Nanobody design against a restriction endonuclease subunit S

The target was restriction endonuclease subunit S from Lentilactobacillus parabuchneri: MTEIKQPKLRFSGFTDPWEQRKLGDVTRIIGGGTPDSHNPQYWNGEVNWFTPTEIDGSHYVKFSKRKITKEGLKKSSAKLLPAGSVLLTSRATIGDMAIILKPSATNQGFQSIATNANISNEFIYAMEPKIKAYALKHAAGSTFLEISSHEVKNMKIPFPSYDEQSKLGDLSVTIGNLIAANQDKINQLKQLKKLLMQKIFSQEWRFKGFTDPWYTRKCQNGTFAEVR

The starting nanobody, numbered sequentially along its chain, was: EVQLVESGGGLVQPGGSLRLSCAASGYTDRIALMGWYRQAPGKGREFVAAIYRRGGTHYADSVKGRFTISRDNSKNTVYLQMNSLRAEDTAVYYCAAADNDDLDKIYWGQGTQVTVSS

Here is the predicted structure of the unmutated complex.
């Protein structure tokens, strides 16, 4: 339980206290499953089936590496999540999130959050640092750590009105887009630096005023000899 | 199929150090996470430490502050640095890895003996 009744920073026009709610009381927490790998009728179908290593920090995911059939879904513990659901890794990696763009299933490594008309999925995604911290704190297990469906359902999250959730989600998306655009800029500058240094060292480009040829030298026993 | 090979075990005096290695081979893209377990004579296998794909770590209470797990992704190798060793650390140490597609599938190494004795 937090003691914060009002956030320190807030959009203009919102004054109501945020309400602490259990995540399981206001959303659906849906686990996953793995169809029998020896039955080819369950695989190579049309249904996305995500695994934890595919959750790589991207905000949205659309296609999984492997897919299952409707029969694989039906004959396993895998469950179909509606589009817009928030994947939450619970095993193998703990607390990583992505929003699915299409109805999808997952393996057992997820405790995913299906939202509704009163709960913004983008707000939930924006809470990732808090959700991850909780998940890591409450992970348990005999072989490897995992966070259970029960623990995810019991997580208390402060919820504002849906309108405020929506604005906070939009802010998170806007900031994420800005971060992505700046990363692209950084990558472009790295490529330019590489090209410029290549041109300089190949003697295609020189700083103005430097006209002497470069000399190649051969290193022999810690000394250099001129090579033409 | 994933294969795990442990190394670095041996005899060490109390208070000494050892570094265990676990090299993974085969379909290593299938590995979701790796960890160390140990089994003392006449006892069950117990958890020691785990390292997650993104670098998070977890330790049994009995080894916190003395053991450090780390990973070299370029070599598909996980290490366990064991410092301030005690007699109760004597055990066969096993490397374990979880499969990414079927997380109930665990790969085990054959083990390496660690003996802490004067």

All structures and outcomes described here were predicted by computation, and none was tested in an experiment.

The first design combined Gly56Leu and His58Asn in CDR2 with Asn100Glu in CDR3, and the calculation favored it over the starting nanobody. Leu56 reached the target's Leu136, adding a hydrophobic contact where glycine had no stable partner. Asn58 lay against target Leu145 as histidine had. Glu100 kept the hydrogen bonds to target Thr51, Thr53 and Asn107, except the one to the Thr53 backbone. The new leucine contact was a plausible source of the gain, but the three replacements were made together, and all were carried forward.

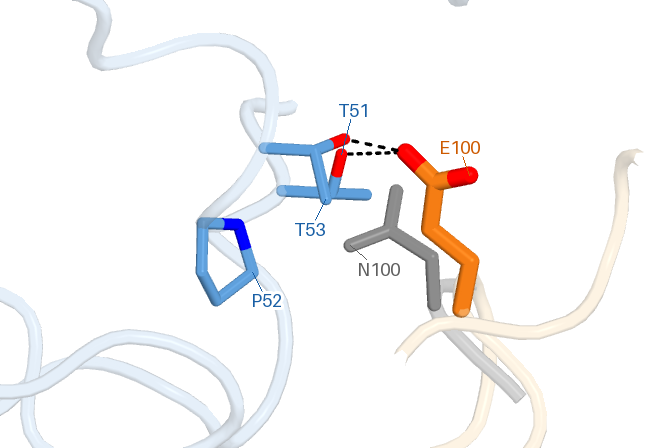
Asn100Glu beside target Thr51, Pro52 and Thr53, with the old side chain in gray, the new one in orange and target residues in blue. Only one of the repeated predictions is pictured each time, with dashes for its possible hydrogen bonds; the text counts only contacts that most of the models share.

With Leu33Gly and Ala98Gln added, the modelled interface improved. Leu33 in CDR1 had rested against target Ala92 and Phe144, whereas glycine only grazed Phe144. Gln98 in CDR3 met the same ring that alanine had. Removing the leucine may have made room for the longer glutamine, although the contacts alone did not explain the gain. Both replacements were kept.

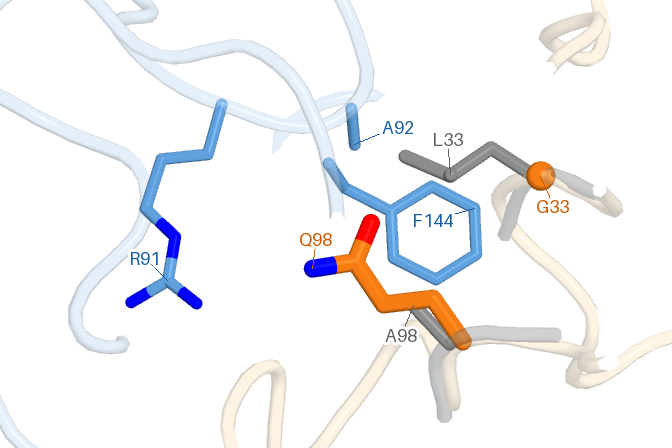
Ala98Gln and Leu33Gly with target Arg91, Ala92 and Phe144.

The next design, Arg54Ser with Leu103Lys, was strongly disfavored relative to the best design so far. Ser54 still touched target Thr93, but lacked arginine's salt bridge to Asp96 and its hydrogen bonds to the target backbone at Thr53 and Ile55. Lys103 gained a salt bridge to target Glu146 while giving up leucine's packing against Pro52 and Gln108, and neighboring CDR3 residues also lost contacts. A positive charge beside target Arg91 may have unsettled the loop. Neither replacement was retained.

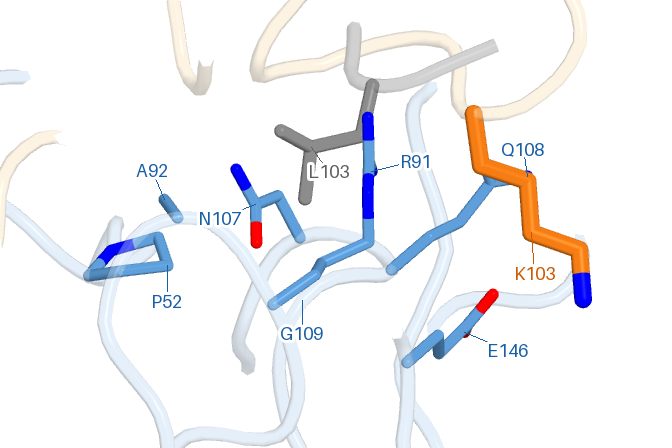
Leu103Lys among target Pro52, Arg91, Gln108 and Glu146.

Gln98Val, Glu100Asp and Asp104Trp were tried together, and the modelled interface deteriorated. Val98 stayed against target Phe144, and Asp100 reproduced the contacts of glutamate. The clearest difference was at binder position 104, where a salt bridge to target Arg91 and a hydrogen bond to Gln108 gave way to tryptophan lying against those residues. Bulk was probably a poor substitute for that polar pairing, and the design was set aside.

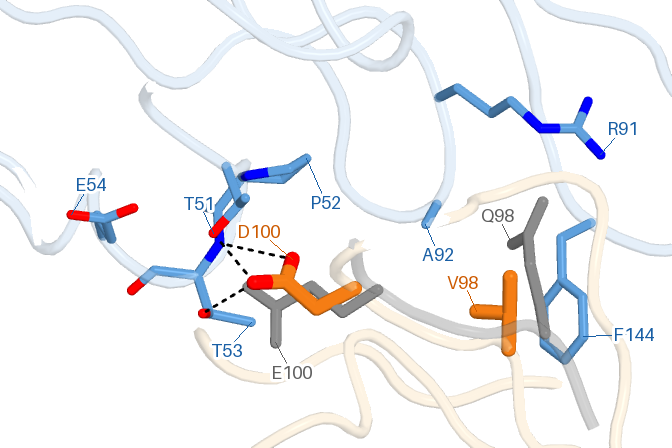
Glu100Asp and Gln98Val with target Thr51, Thr53, Arg91 and Phe144.

Pairing Ala32Gly with Tyr52Phe made the modelled interface deteriorate sharply. Gly32 lost alanine's contact with target Ala92. Phe52 remained against target Ala92, Phe144 and Leu145, but without a hydroxyl it could not hydrogen-bond to the Leu145 backbone. The binder's Arg53, Glu100 and Leu103 lost contacts too, suggesting a wider shift of the loops. Either replacement could have been responsible, and both were dropped.

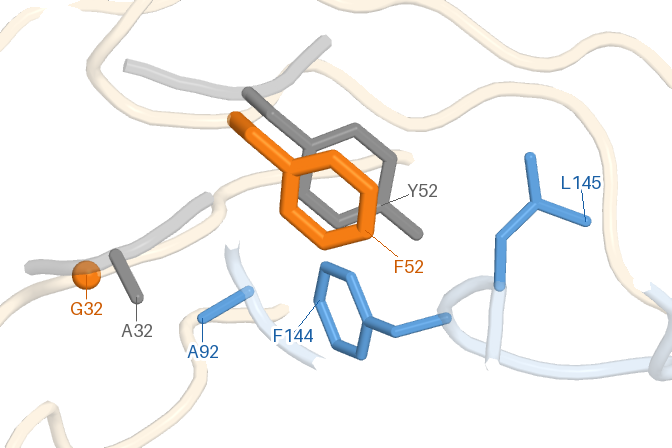
Tyr52Phe and Ala32Gly near target Ala92, Phe144 and Leu145.

A design carrying Gly33Arg and Leu56Arg was heavily disfavored by the calculation. Arg33 extended across target Arg91, Ala92 and Phe144 and bonded to the Leu145 backbone. Meanwhile, the binder's Tyr52 lost its own bond to that backbone and its packing against Phe144 and Leu145, so the arginine appeared to have displaced it. Arg56 still reached target Leu136, but offered a charged side chain to a hydrophobic partner. The best design so far stayed unchanged.

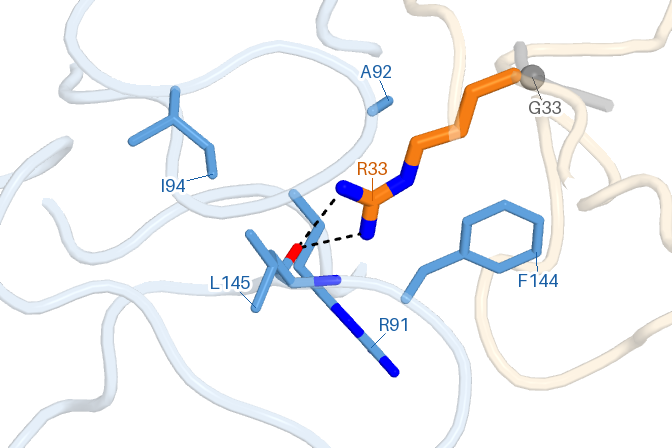
Gly33Arg with target Arg91, Ala92, Phe144 and Leu145.

When Arg54Ser was combined with Gln98Glu, the modelled interface deteriorated. Serine again gave up the salt bridge to target Asp96 and the bonds to the target backbone, this time only brushing Thr93. Glu98 kept the contact with target Phe144, though a carboxylate against a nonpolar ring may have been costly to strip of water. The two effects could not be separated, and neither replacement went forward.

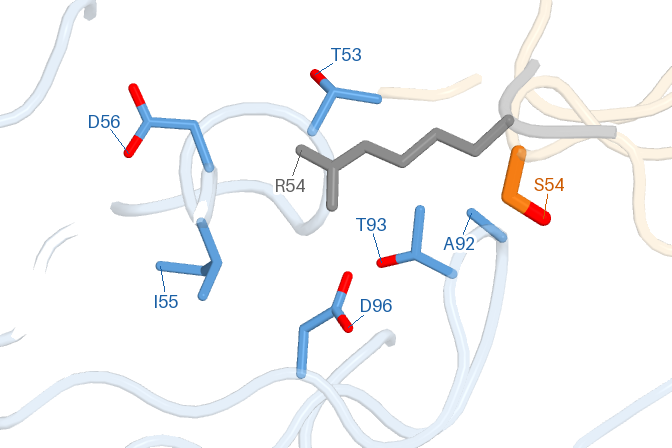
Arg54Ser beside target Thr53, Ile55, Thr93 and Asp96.

Asp101Gly and Ile106Leu, both in CDR3, were favored as a pair. Gly101 lost aspartate's packing against target Trp49 and its salt bridge to Arg66, yet its backbone still bonded to target Thr34 and Asn107, so the side chain was evidently dispensable. Leu106 met target Phe144 as isoleucine had. In the binder's framework, Tyr37 moved from target Thr143 to Phe144, and Phe47 settled against Ser142 and Thr143. This repacking may have outweighed the losses, and the design became the best so far.

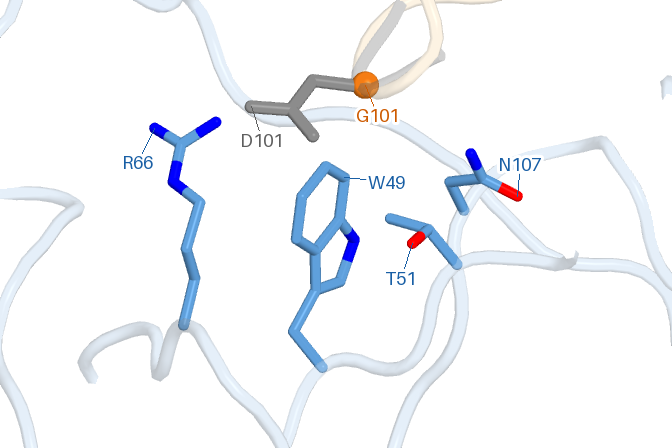
Asp101Gly with target Trp49, Thr51, Arg66 and Asn107.

Tyr52Ile and Arg54Gly came next, and the modelled interface improved. Ile52 gave up tyrosine's contacts with target Leu145, kept those with Ala92 and Phe144, and reached the hydrophobic Ile94. Gly54 lost arginine's salt bridge and hydrogen bonds, but the backbones of binder Arg53 and Gly54 now bonded to the backbone of target Ala92. Since both designs with Ser54 had been disfavored, simply removing arginine was an unlikely explanation. Glycine's flexibility, the smaller residue at 52, or both may have let CDR2 sit closer. Both replacements were carried forward.

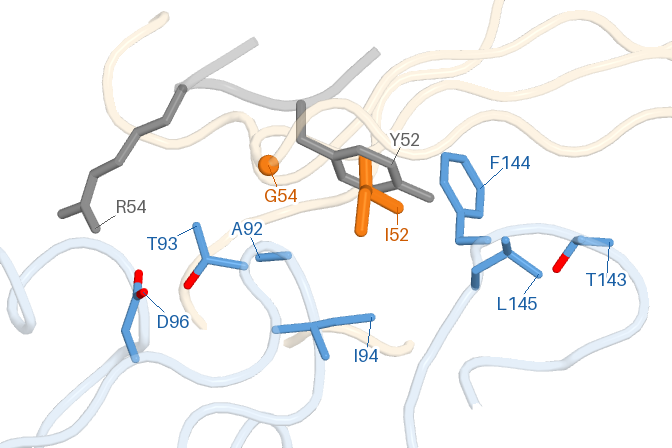
Tyr52Ile and Arg54Gly among target Ala92, Ile94, Asp96, Phe144 and Leu145.

The combination of Asp29Gln, Asp102Gln and Leu103Asp was strongly disfavored. Binder position 29 had no lasting contact in either form. Gln102 lost aspartate's hold on target Thr34 and Gln108 and only skimmed Arg91. Asp103 formed a salt bridge to target Arg91 in place of leucine's packing and backbone bond, while the binder's Asp104 lost its own bridge to that arginine and Gly101 lost its backbone bonds. The new carboxylate may have competed for Arg91 and pulled CDR3 out of position. The design was discarded.

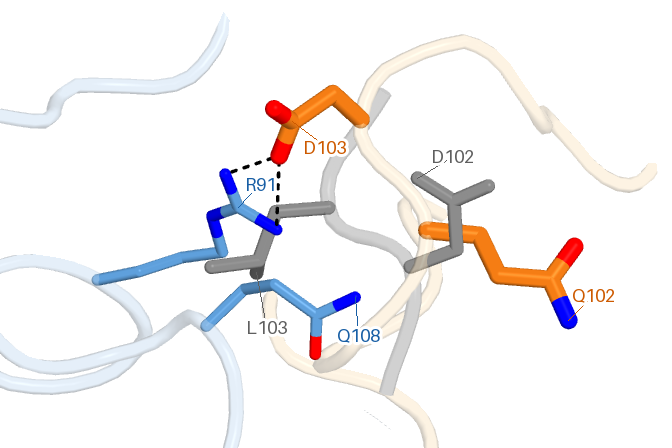
Leu103Asp and Asp102Gln near target Arg91 and Gln108, with the previous binder superimposed on the new pose.

With Gly35Asn and Leu103Val, the modelled interface deteriorated severely. Previously, Gly35 had lightly touched target Phe144, and Leu103 had lain against target Arg91 and Gln108. The new complex could not be placed reliably, so there were no trustworthy contacts to explain the result. Neither replacement was kept.

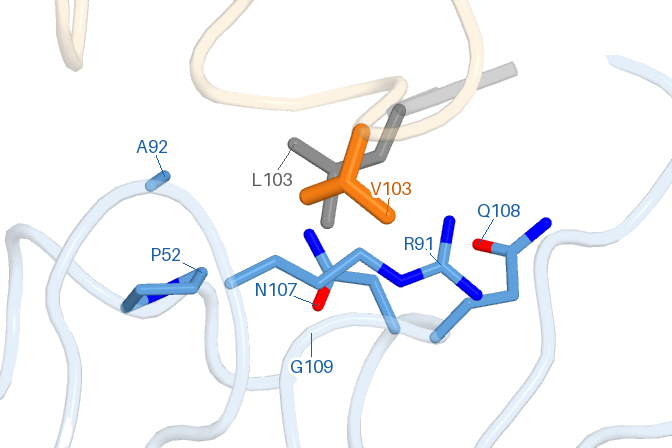
Leu103Val with target Pro52, Arg91 and Gln108.

Asp29Ile together with Asp102Ser was disfavored by the calculation. Binder residue 29 again had no stable partner on the target. Ser102 bonded to target Gln108 through its backbone, but lacked aspartate's side-chain hydrogen bond to that residue and its packing against Thr34. The binder's Arg30 also came close to target Lys65. Weaker predicted anchoring of CDR3 and repulsion between these positive charges could each have contributed, and the design was not taken further.

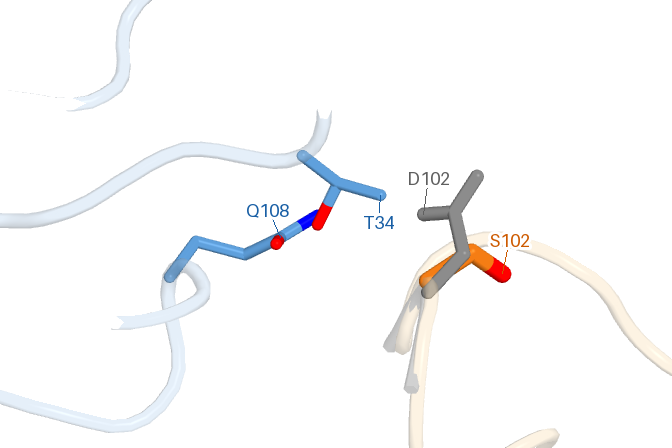
Asp102Ser beside target Thr34 and Gln108.

Introducing Leu103Asn and Asp104Glu led to a large deterioration of the modelled interface. Asn103 still touched target Arg91, but without leucine's backbone bond to it or its packing against Gln108. Glu104, despite sharing aspartate's charge, no longer held either target residue. The binder's Gly101 and Asp102 also lost contacts, suggesting that this stretch depended on side-chain length and shape as well as charge. Both replacements were dropped.

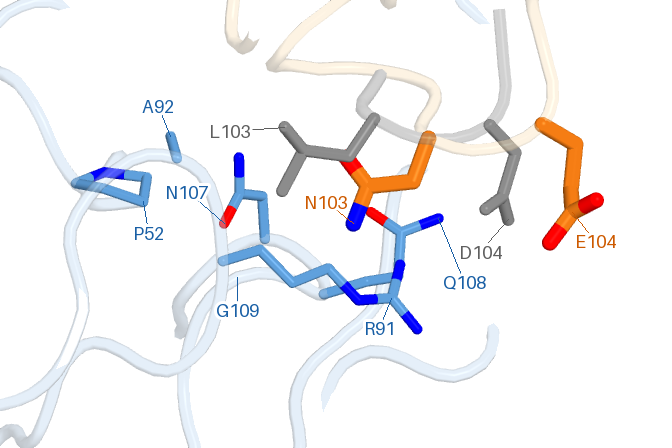
Leu103Asn and Asp104Glu with target Pro52, Arg91, Asn107 and Gln108.

A design with Gly35Leu and Gly101Leu was disfavored relative to the best so far. Leu35 made fuller contact with target Phe144 than glycine had. Leu101 kept the backbone bonds and added packing against target Trp49 and Arg66, while the binder's Asp29 gained a salt bridge to target Lys65. These added contacts did not account for the outcome, although crowding or backbone strain at either former glycine was possible. Both glycines were retained.

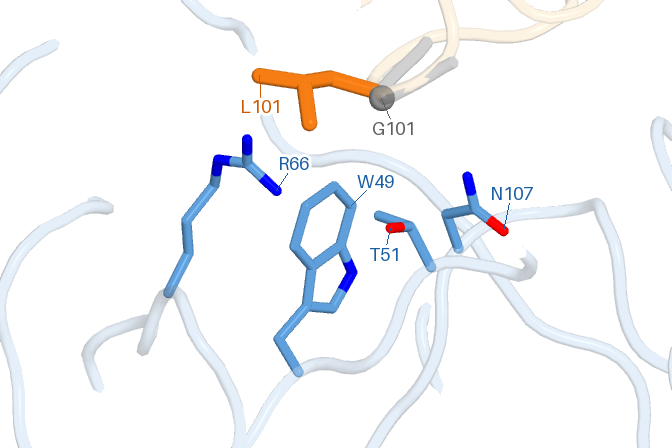
Gly101Leu near target Trp49, Thr51, Arg66 and Asn107.

Ala50Phe and Leu103Thr together were strongly disfavored by the calculation. Ala50 had fitted against target Phe144, whereas the phenylalanine replacing it found no stable contact. The binder's Ile52 also lost Phe144, and its Phe47 and Asn58 lost contacts with target Thr143, as though the larger ring had pushed the target loop away. Thr103 touched and hydrogen-bonded to target Arg91, but lost the backbone bond and the packing against Gln108. Neither replacement was adopted.

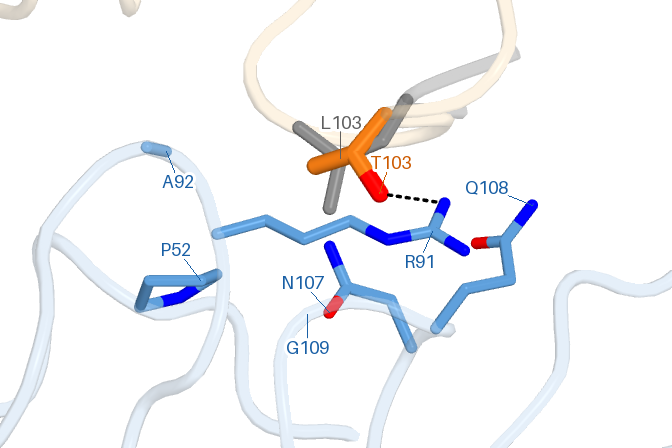
Leu103Thr among target Pro52, Arg91 and Gln108.

The best design overall carried Leu33Gly, Tyr52Ile, Arg54Gly, Gly56Leu, His58Asn, Ala98Gln, Asn100Glu, Asp101Gly and Ile106Leu. The calculation favored it strongly over the starting nanobody, and its interface was predicted with confidence. Its sequence was: EVQLVESGGGLVQPGGSLRLSCAASGYTDRIAGMGWYRQAPGKGREFVAAIIRGGLTNYADSVKGRFTISRDNSKNTVYLQMNSLRAEDTAVYYCAAQDEGDLDKLYWGQGTQVTVSS

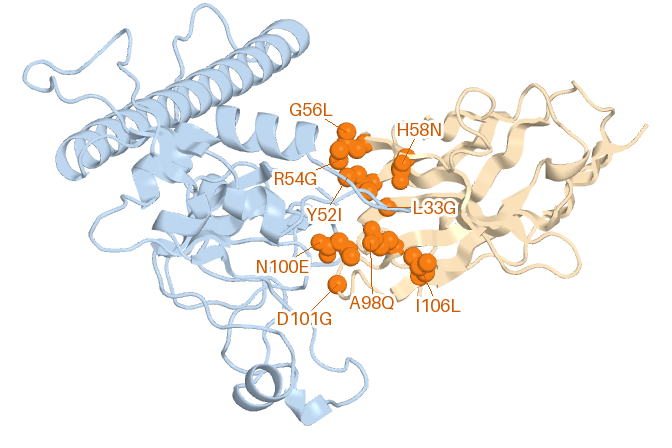
The whole final complex, with the target in pale blue, the binder in pale orange and side chains that differ from the start as orange spheres.

Taken together, the predictions favored a binder that surrounded target Phe144 without crowding it, using Ala50, Ile52, Gln98 and Leu106, with glycines nearby at 33 and 35. Alongside these, the binder's Leu56 supplied a hydrophobic partner for target Leu136 and Leu145, its Phe47 covered Ser142 and Thr143, and its Asn58 bonded to the target backbone from Gly141 to Thr143. Target Ala92 was best met by binder Ala32 and the CDR2 backbone, with Ile52 and Gly54 as a pair.

In CDR3, the predictions favored Glu100 as a hydrogen-bond acceptor for target Thr51 and Thr53, Gly101 with its backbone bonded to target Thr34 and Asn107, and the short acidic Asp102 and Asp104 flanking a hydrophobic Leu103 against target Arg91 and Gln108. Every design that replaced Leu103 was strongly disfavored, although no replacement at any position was tested alone. The predictions therefore argued against altering binder residues 102 to 104, putting large side chains at 33, 35 or 50, or accepting a new salt bridge at the expense of existing packing and backbone hydrogen bonds.